# Side-chain changes in a minibinder against a Mycena ricin B lectin domain protein

The target was a ricin B lectin domain-containing protein from Mycena, and the sequence used may represent one domain of it.

Target sequence: MFSKIFTLGLAALTFVSAAPATGFQSPMGISCNVHVQSVGASAASYSLDAGRYRILDVSTNSWLRGYTPDVPLYVSLTREFPGPFAEWDVKPAKEGAFTIRNVGLDSSVYVGNDKTILVGPKQDPVPFAIEAAGDDTFVVKSVNADLVWTLKTPGRVRSEVQLSPEQGKEAQRWKFIKLDDN

The site consisted mostly of loops, with a few strand residues, and offered a mix of arginines, aromatic rings and hydroxyl groups. A 70-residue minibinder met it with two helices.

Starting design: SLTLTEIEYRTSKSILSSVMADLKRAKAAVKAAGDGPEAKRAIKALDAAKKSVVELKDIIREIKLDLEMQ

All structures and binding effects described here are model predictions, not experimental results. Each design was made from the working design, the best up to that point, and compared with it.

## E55K

With E55K, in the binder's second helix, predicted binding was much weaker. E55 had formed a salt bridge with target R65 and hydrogen bonds to the backbone of target G83, F85 and A86. Lysine reverses the charge and cannot accept those bonds, which may be why the binder could not be placed reliably.

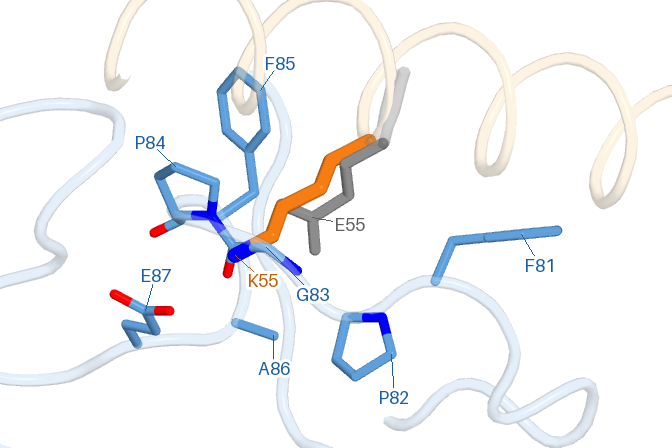
E55K overlaid on the earlier pose by target G83, F85 and A86, with the old side chain gray, the new one orange and target residues blue. Throughout, dashed lines are the polar contacts of just the one model drawn; the description keeps to bonds found in a majority of the models.

## I59V

The I59V design scored below the starting design. I59, one turn further along the helix, had rested against target R65, Y67 and F85. Valine is one carbon smaller and probably filled that space less well, although its placement was uncertain.

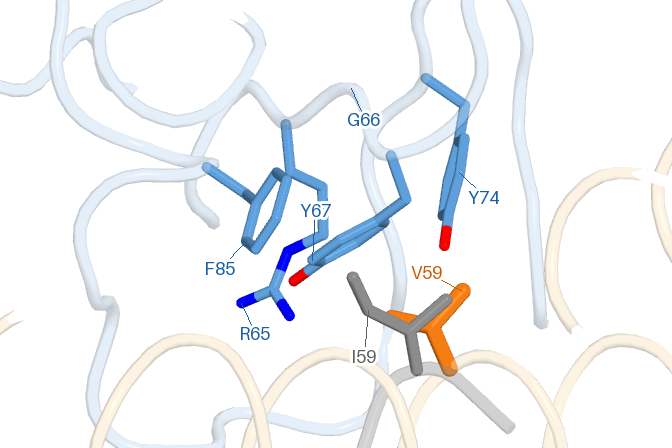
I59V beside target R65, Y67 and F85.

## E55M, I59E and D66M

Together, E55M, I59E and D66M reduced predicted binding. They removed the acids that had paired with target R65, R156 and R158, and put a charge where I59 had met aromatic rings. No dependable pose emerged, and the loss could not be assigned to one change.

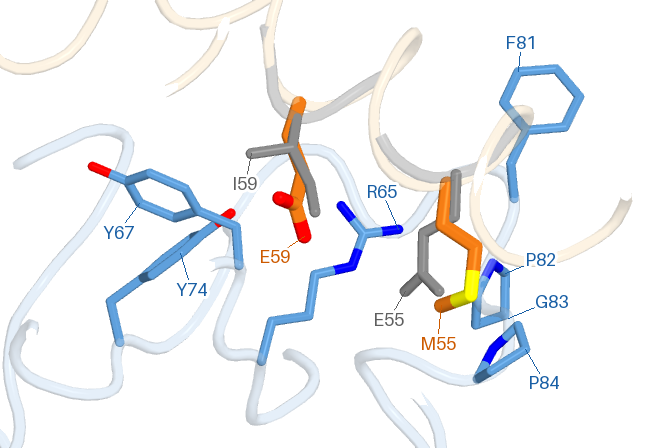
E55M and I59E overlaid on the earlier pose, near target R65, Y67 and G83.

## V54L, D58L and E62D

Combining V54L, D58L and E62D greatly improved predicted binding, and this became the working design. V54 had made no lasting contact, whereas L54 reached target F81. L58 gave up the aspartate's salt bridge with target R65 and lay against target E80 and F81, so the leucines may have helped by covering the aromatic ring.

The shorter D62 kept hydrogen bonds to target S76 and T78 but lost its links to target R65 and Y74. Elsewhere, binder R61 gained a hydrogen bond to target T78, and binder D66 lost its salt bridge with target R156. This design alone could not separate the three contributions.

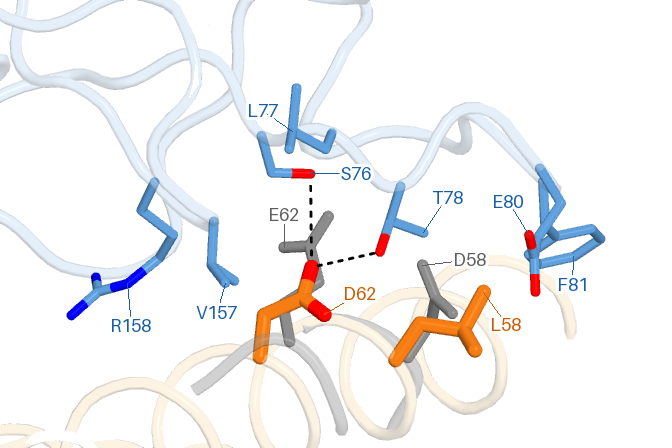
E62D and D58L near target S76, T78, E80 and F81.

## K44Y, I63R and L65Y

The design carrying K44Y, I63R and L65Y scored far below the working design. K44 had hydrogen-bonded to the backbone of target N182, I63 had touched target Y67 and R158, and L65 had covered target V157. An arginine beside target R158 could be repelled, but with three changes and no trustworthy pose, the cause stayed open.

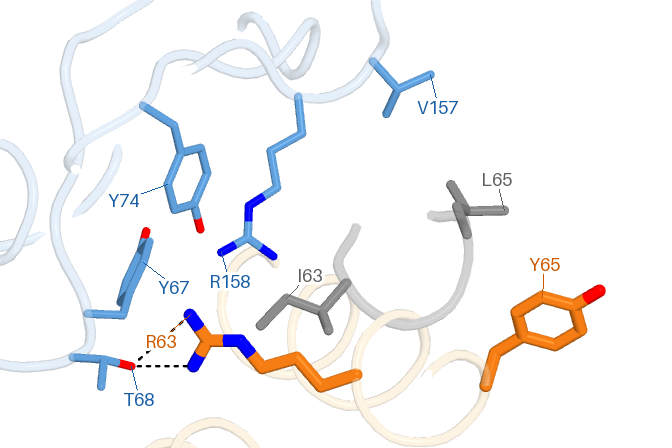
I63R and L65Y near target Y67, V157 and R158.

## D62E

Restoring glutamate through D62E made predicted binding much weaker, so D62 stayed. E62 kept the hydrogen bonds to target S76 and T78 and added one to target Y74, while binder R61 lost its bond to target T78. Aspartate was preferred in this background, perhaps because the longer chain disturbed its neighbor.

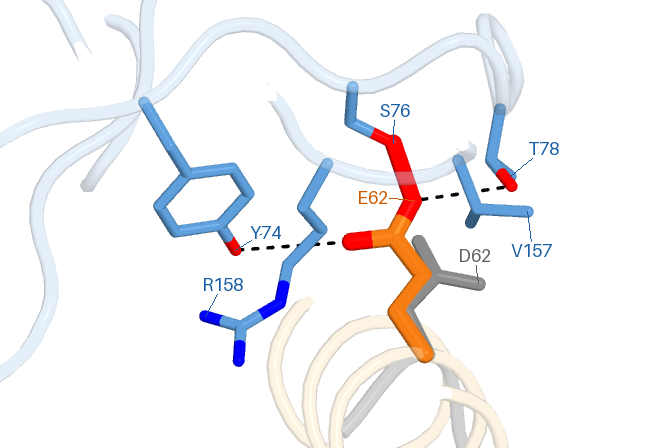
D62E among target Y74, S76 and T78.

## A48V

A48V, in the second helix, was predicted to boost binding and was carried forward. Alanine and valine both only grazed target P84, so the contacts did not explain the gain.

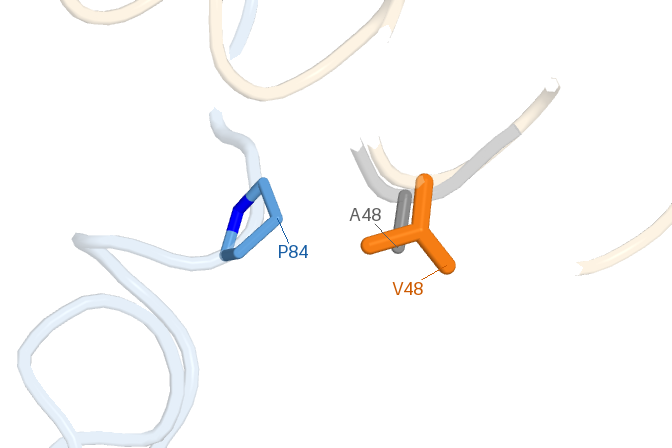
A48V beside target P84.

## L58Q

Predicted binding was sharply reduced by L58Q. Leucine had lain across target T78, E80 and F81, of which glutamine retained only T78. Binder E8 also lost its contacts with target Y74, and binder D62 its hydrogen bond to target Y67. A nonpolar side chain appeared to suit this patch better than an amide.

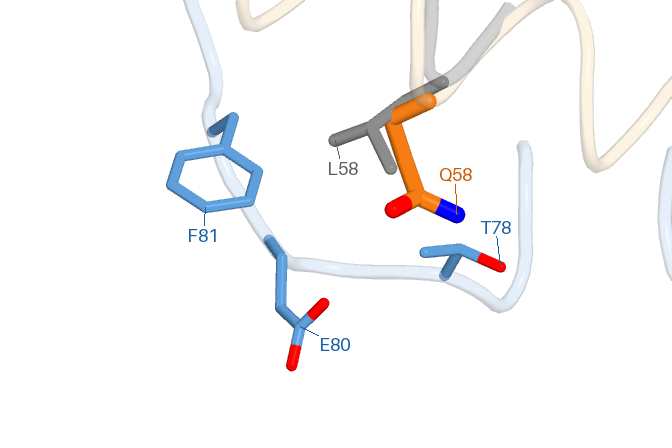
L58Q facing target T78, E80 and F81.

## I63Y

I63Y scored far below the working design. Isoleucine had sat against target Y67, while the tyrosine variant had no well-defined placement. The larger, rigid ring may not have fitted there.

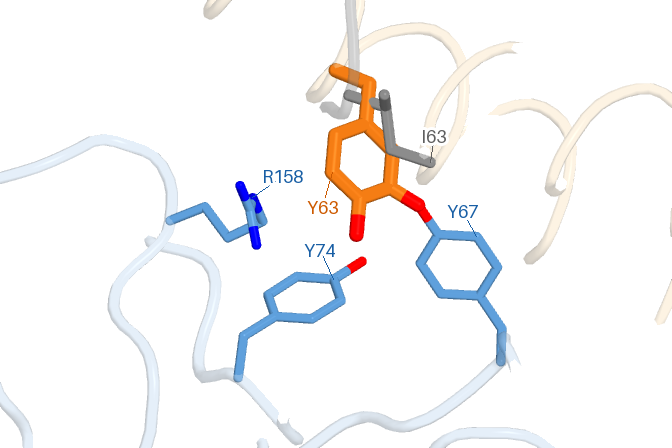
I63Y near target Y67, Y74 and R158.

## K51G, E55L and D66N

With K51G, E55L and D66N, predicted binding was far weaker. The binder adopted a different pose: L55 lay on target R156, V157 and R158, N66 moved to target Y67 and F85, and G51 made no persistent contact. Losing the acids that had paired with target R65 and R158 plausibly unseated the helix, though the glycine may also have contributed.

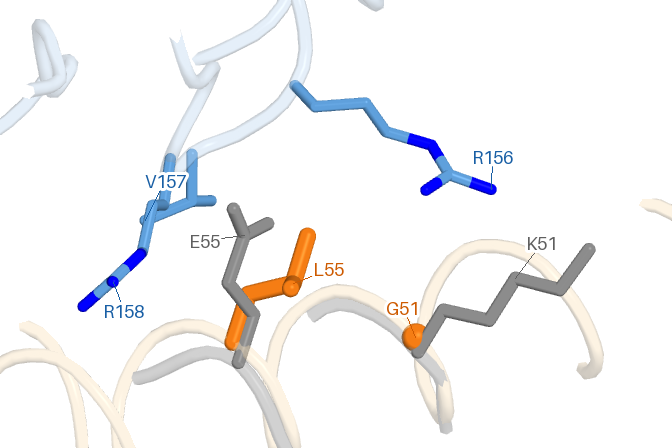
E55L and K51G, with the old binder overlaid on the new pose by target R156, V157 and R158.

## I59R

I59R was predicted to diminish binding greatly. It replaced a compact hydrophobic contact with target Y67 and F85 by a long, positive side chain near target R65. The resulting pose was unreliable, but crowding and repulsion were both plausible causes.

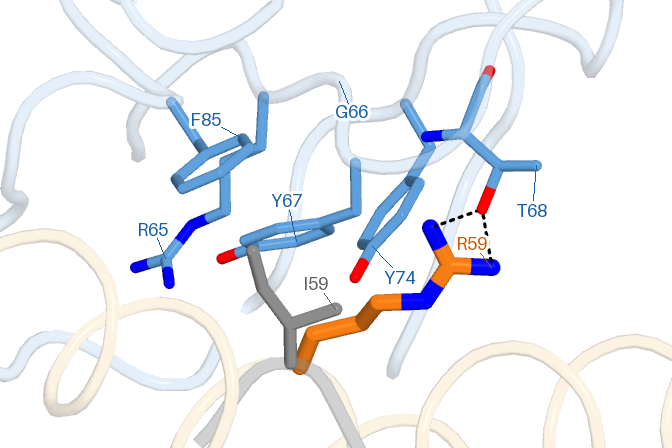
I59R near target R65, Y67 and F85.

## I59Y, R61A and M69G

The combination of I59Y, R61A and M69G scored far below the working design. I59 had contacted target Y67 and F85, R61 had formed a salt bridge with target E80, and M69 had lacked a consistent partner. No convincing complex was obtained. A poor fit for tyrosine would agree with the other substitutions at binder position 59, but it was not tested alone.

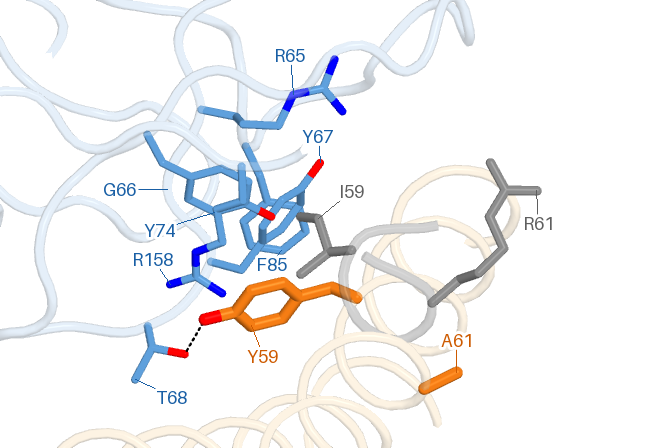
I59Y and R61A with target R65, Y67, F85 and R158.

## S12I

S12I, in the first helix, left predicted binding much weaker. Serine had only brushed target Y67 and T68, and with isoleucine the binder's position became uncertain. There may have been too little room for a branched side chain.

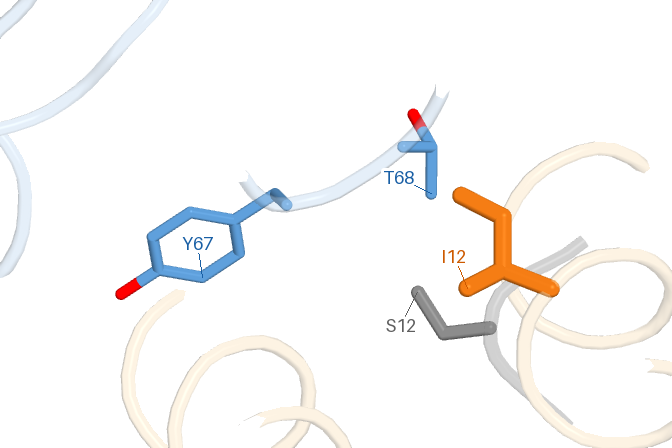
S12I overlaid on the earlier pose beside target Y67 and T68.

## D62E with V48 present

Applied to the working design that now carried V48, D62E improved predicted binding and was kept. Both acids hydrogen-bonded to target Y67, S76 and T78, but glutamate leaned on target V157 in place of R158. Binder E8, I15 and M69 gained contacts with target T68, F85 and R156, respectively, while E8 left target Y74 and binder L58 left target E80.

The same change had scored far below its parent when the binder carried A48. The preferred length of this acid may therefore depend on how the whole binder sits, although the contacts did not show how V48 would reverse it.

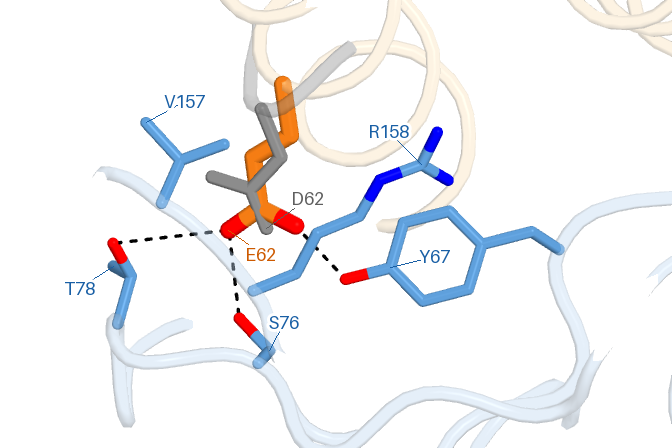
D62E among target Y67, S76, T78 and V157.

## S52R, E55G and M69E

Predicted binding was greatly reduced by S52R, E55G and M69E together. S52 had touched target P84, and M69 target R156. Glycine removed the side chain through which E55 had held target R65 and the loop backbone. That loss was a likely contributor, but it was not isolated and the complex could not be modelled with confidence.

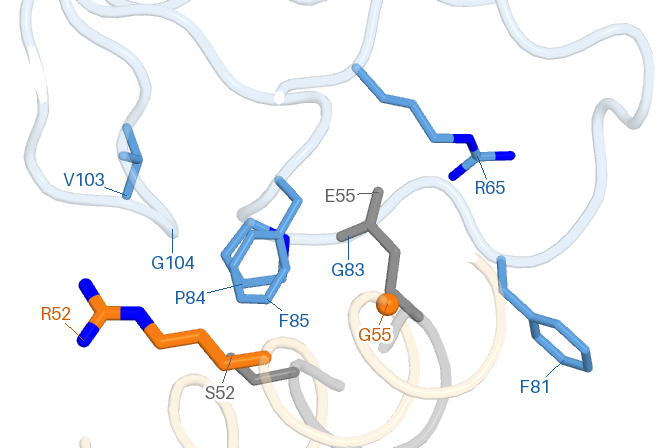
E55G and S52R overlaid on the earlier pose near target R65, P84 and F85.

## E55Q

The E55Q design scored far below the working design. Glutamine keeps roughly the shape of glutamate but lacks its charge, and it gave no reliable pose. This suggested that target R65 and the backbone of target G83, F85 and A86 called for a carboxylate.

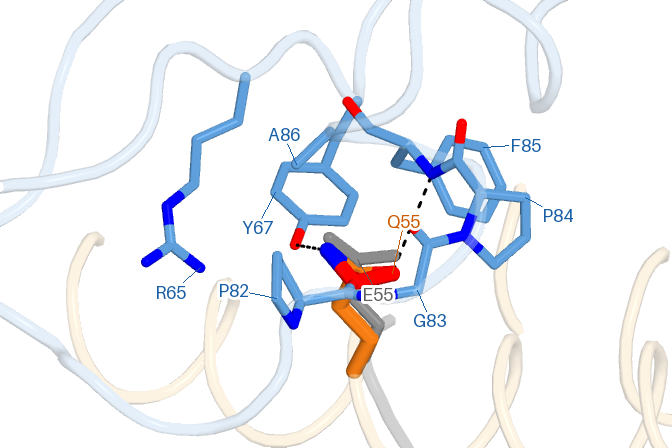
E55Q beside target R65, G83, F85 and A86.

## K51G

On its own, K51G made predicted binding much weaker. Lysine had only skimmed target P84, yet with glycine, binder E62 lost target Y67 and binder L65 lost target V157. Binder I15, E55 and L58 gained contacts with target Y67, P82 and E80, respectively. Glycine tends to destabilize helices, so the cost may have been indirect.

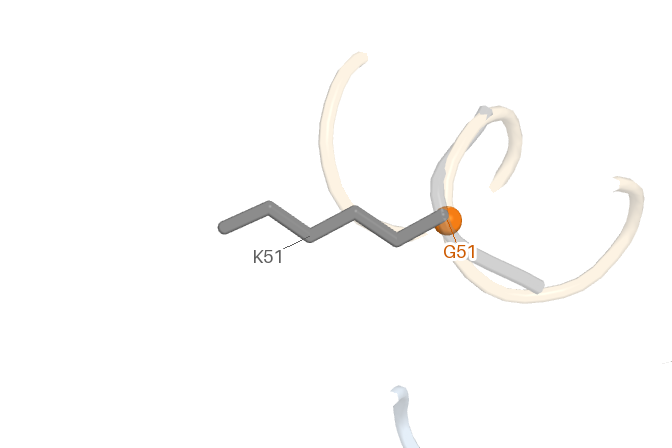
K51G, with the old binder overlaid on the new pose.

## The design with A48V, V54L and D58L

The best design overall carried A48V, V54L and D58L, with binder position 62 back at its original glutamate. It scored far above the starting design, and its interface was predicted with confidence.

Final design: SLTLTEIEYRTSKSILSSVMADLKRAKAAVKAAGDGPEAKRAIKALDVAKKSVLELKLIIREIKLDLEMQ

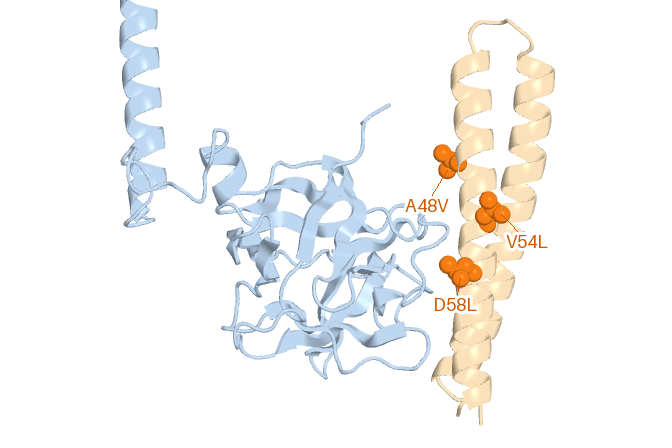
The final complex, with the target pale blue, the binder pale orange and side chains that differ from the start as orange spheres.

## What the predictions favored

The second helix carried most of the interface, and the predictions favored acids at three points along it. E55 engaged target R65 and the nearby loop backbone, an acid at 62 met the hydroxyls of target Y67, S76 and T78, and D66 paired with target R158. The better acid at 62 depended on the background, and D66 was never changed alone.

Around these, aliphatic side chains were favored: isoleucine at binder 59 against target Y67 and F85, isoleucine at 63 against target Y67, and leucine at 58 by target T78. Binder L54 and L65 covered target F81 and V157, though neither was tested separately. At the margins, the binder fared better with valine than alanine at 48, and with serine than isoleucine at 12.

The predictions argued against neutralizing or reversing the charge at binder 55, shortening or charging 59, and placing tyrosine at 63, glutamine at 58 or glycine at 51.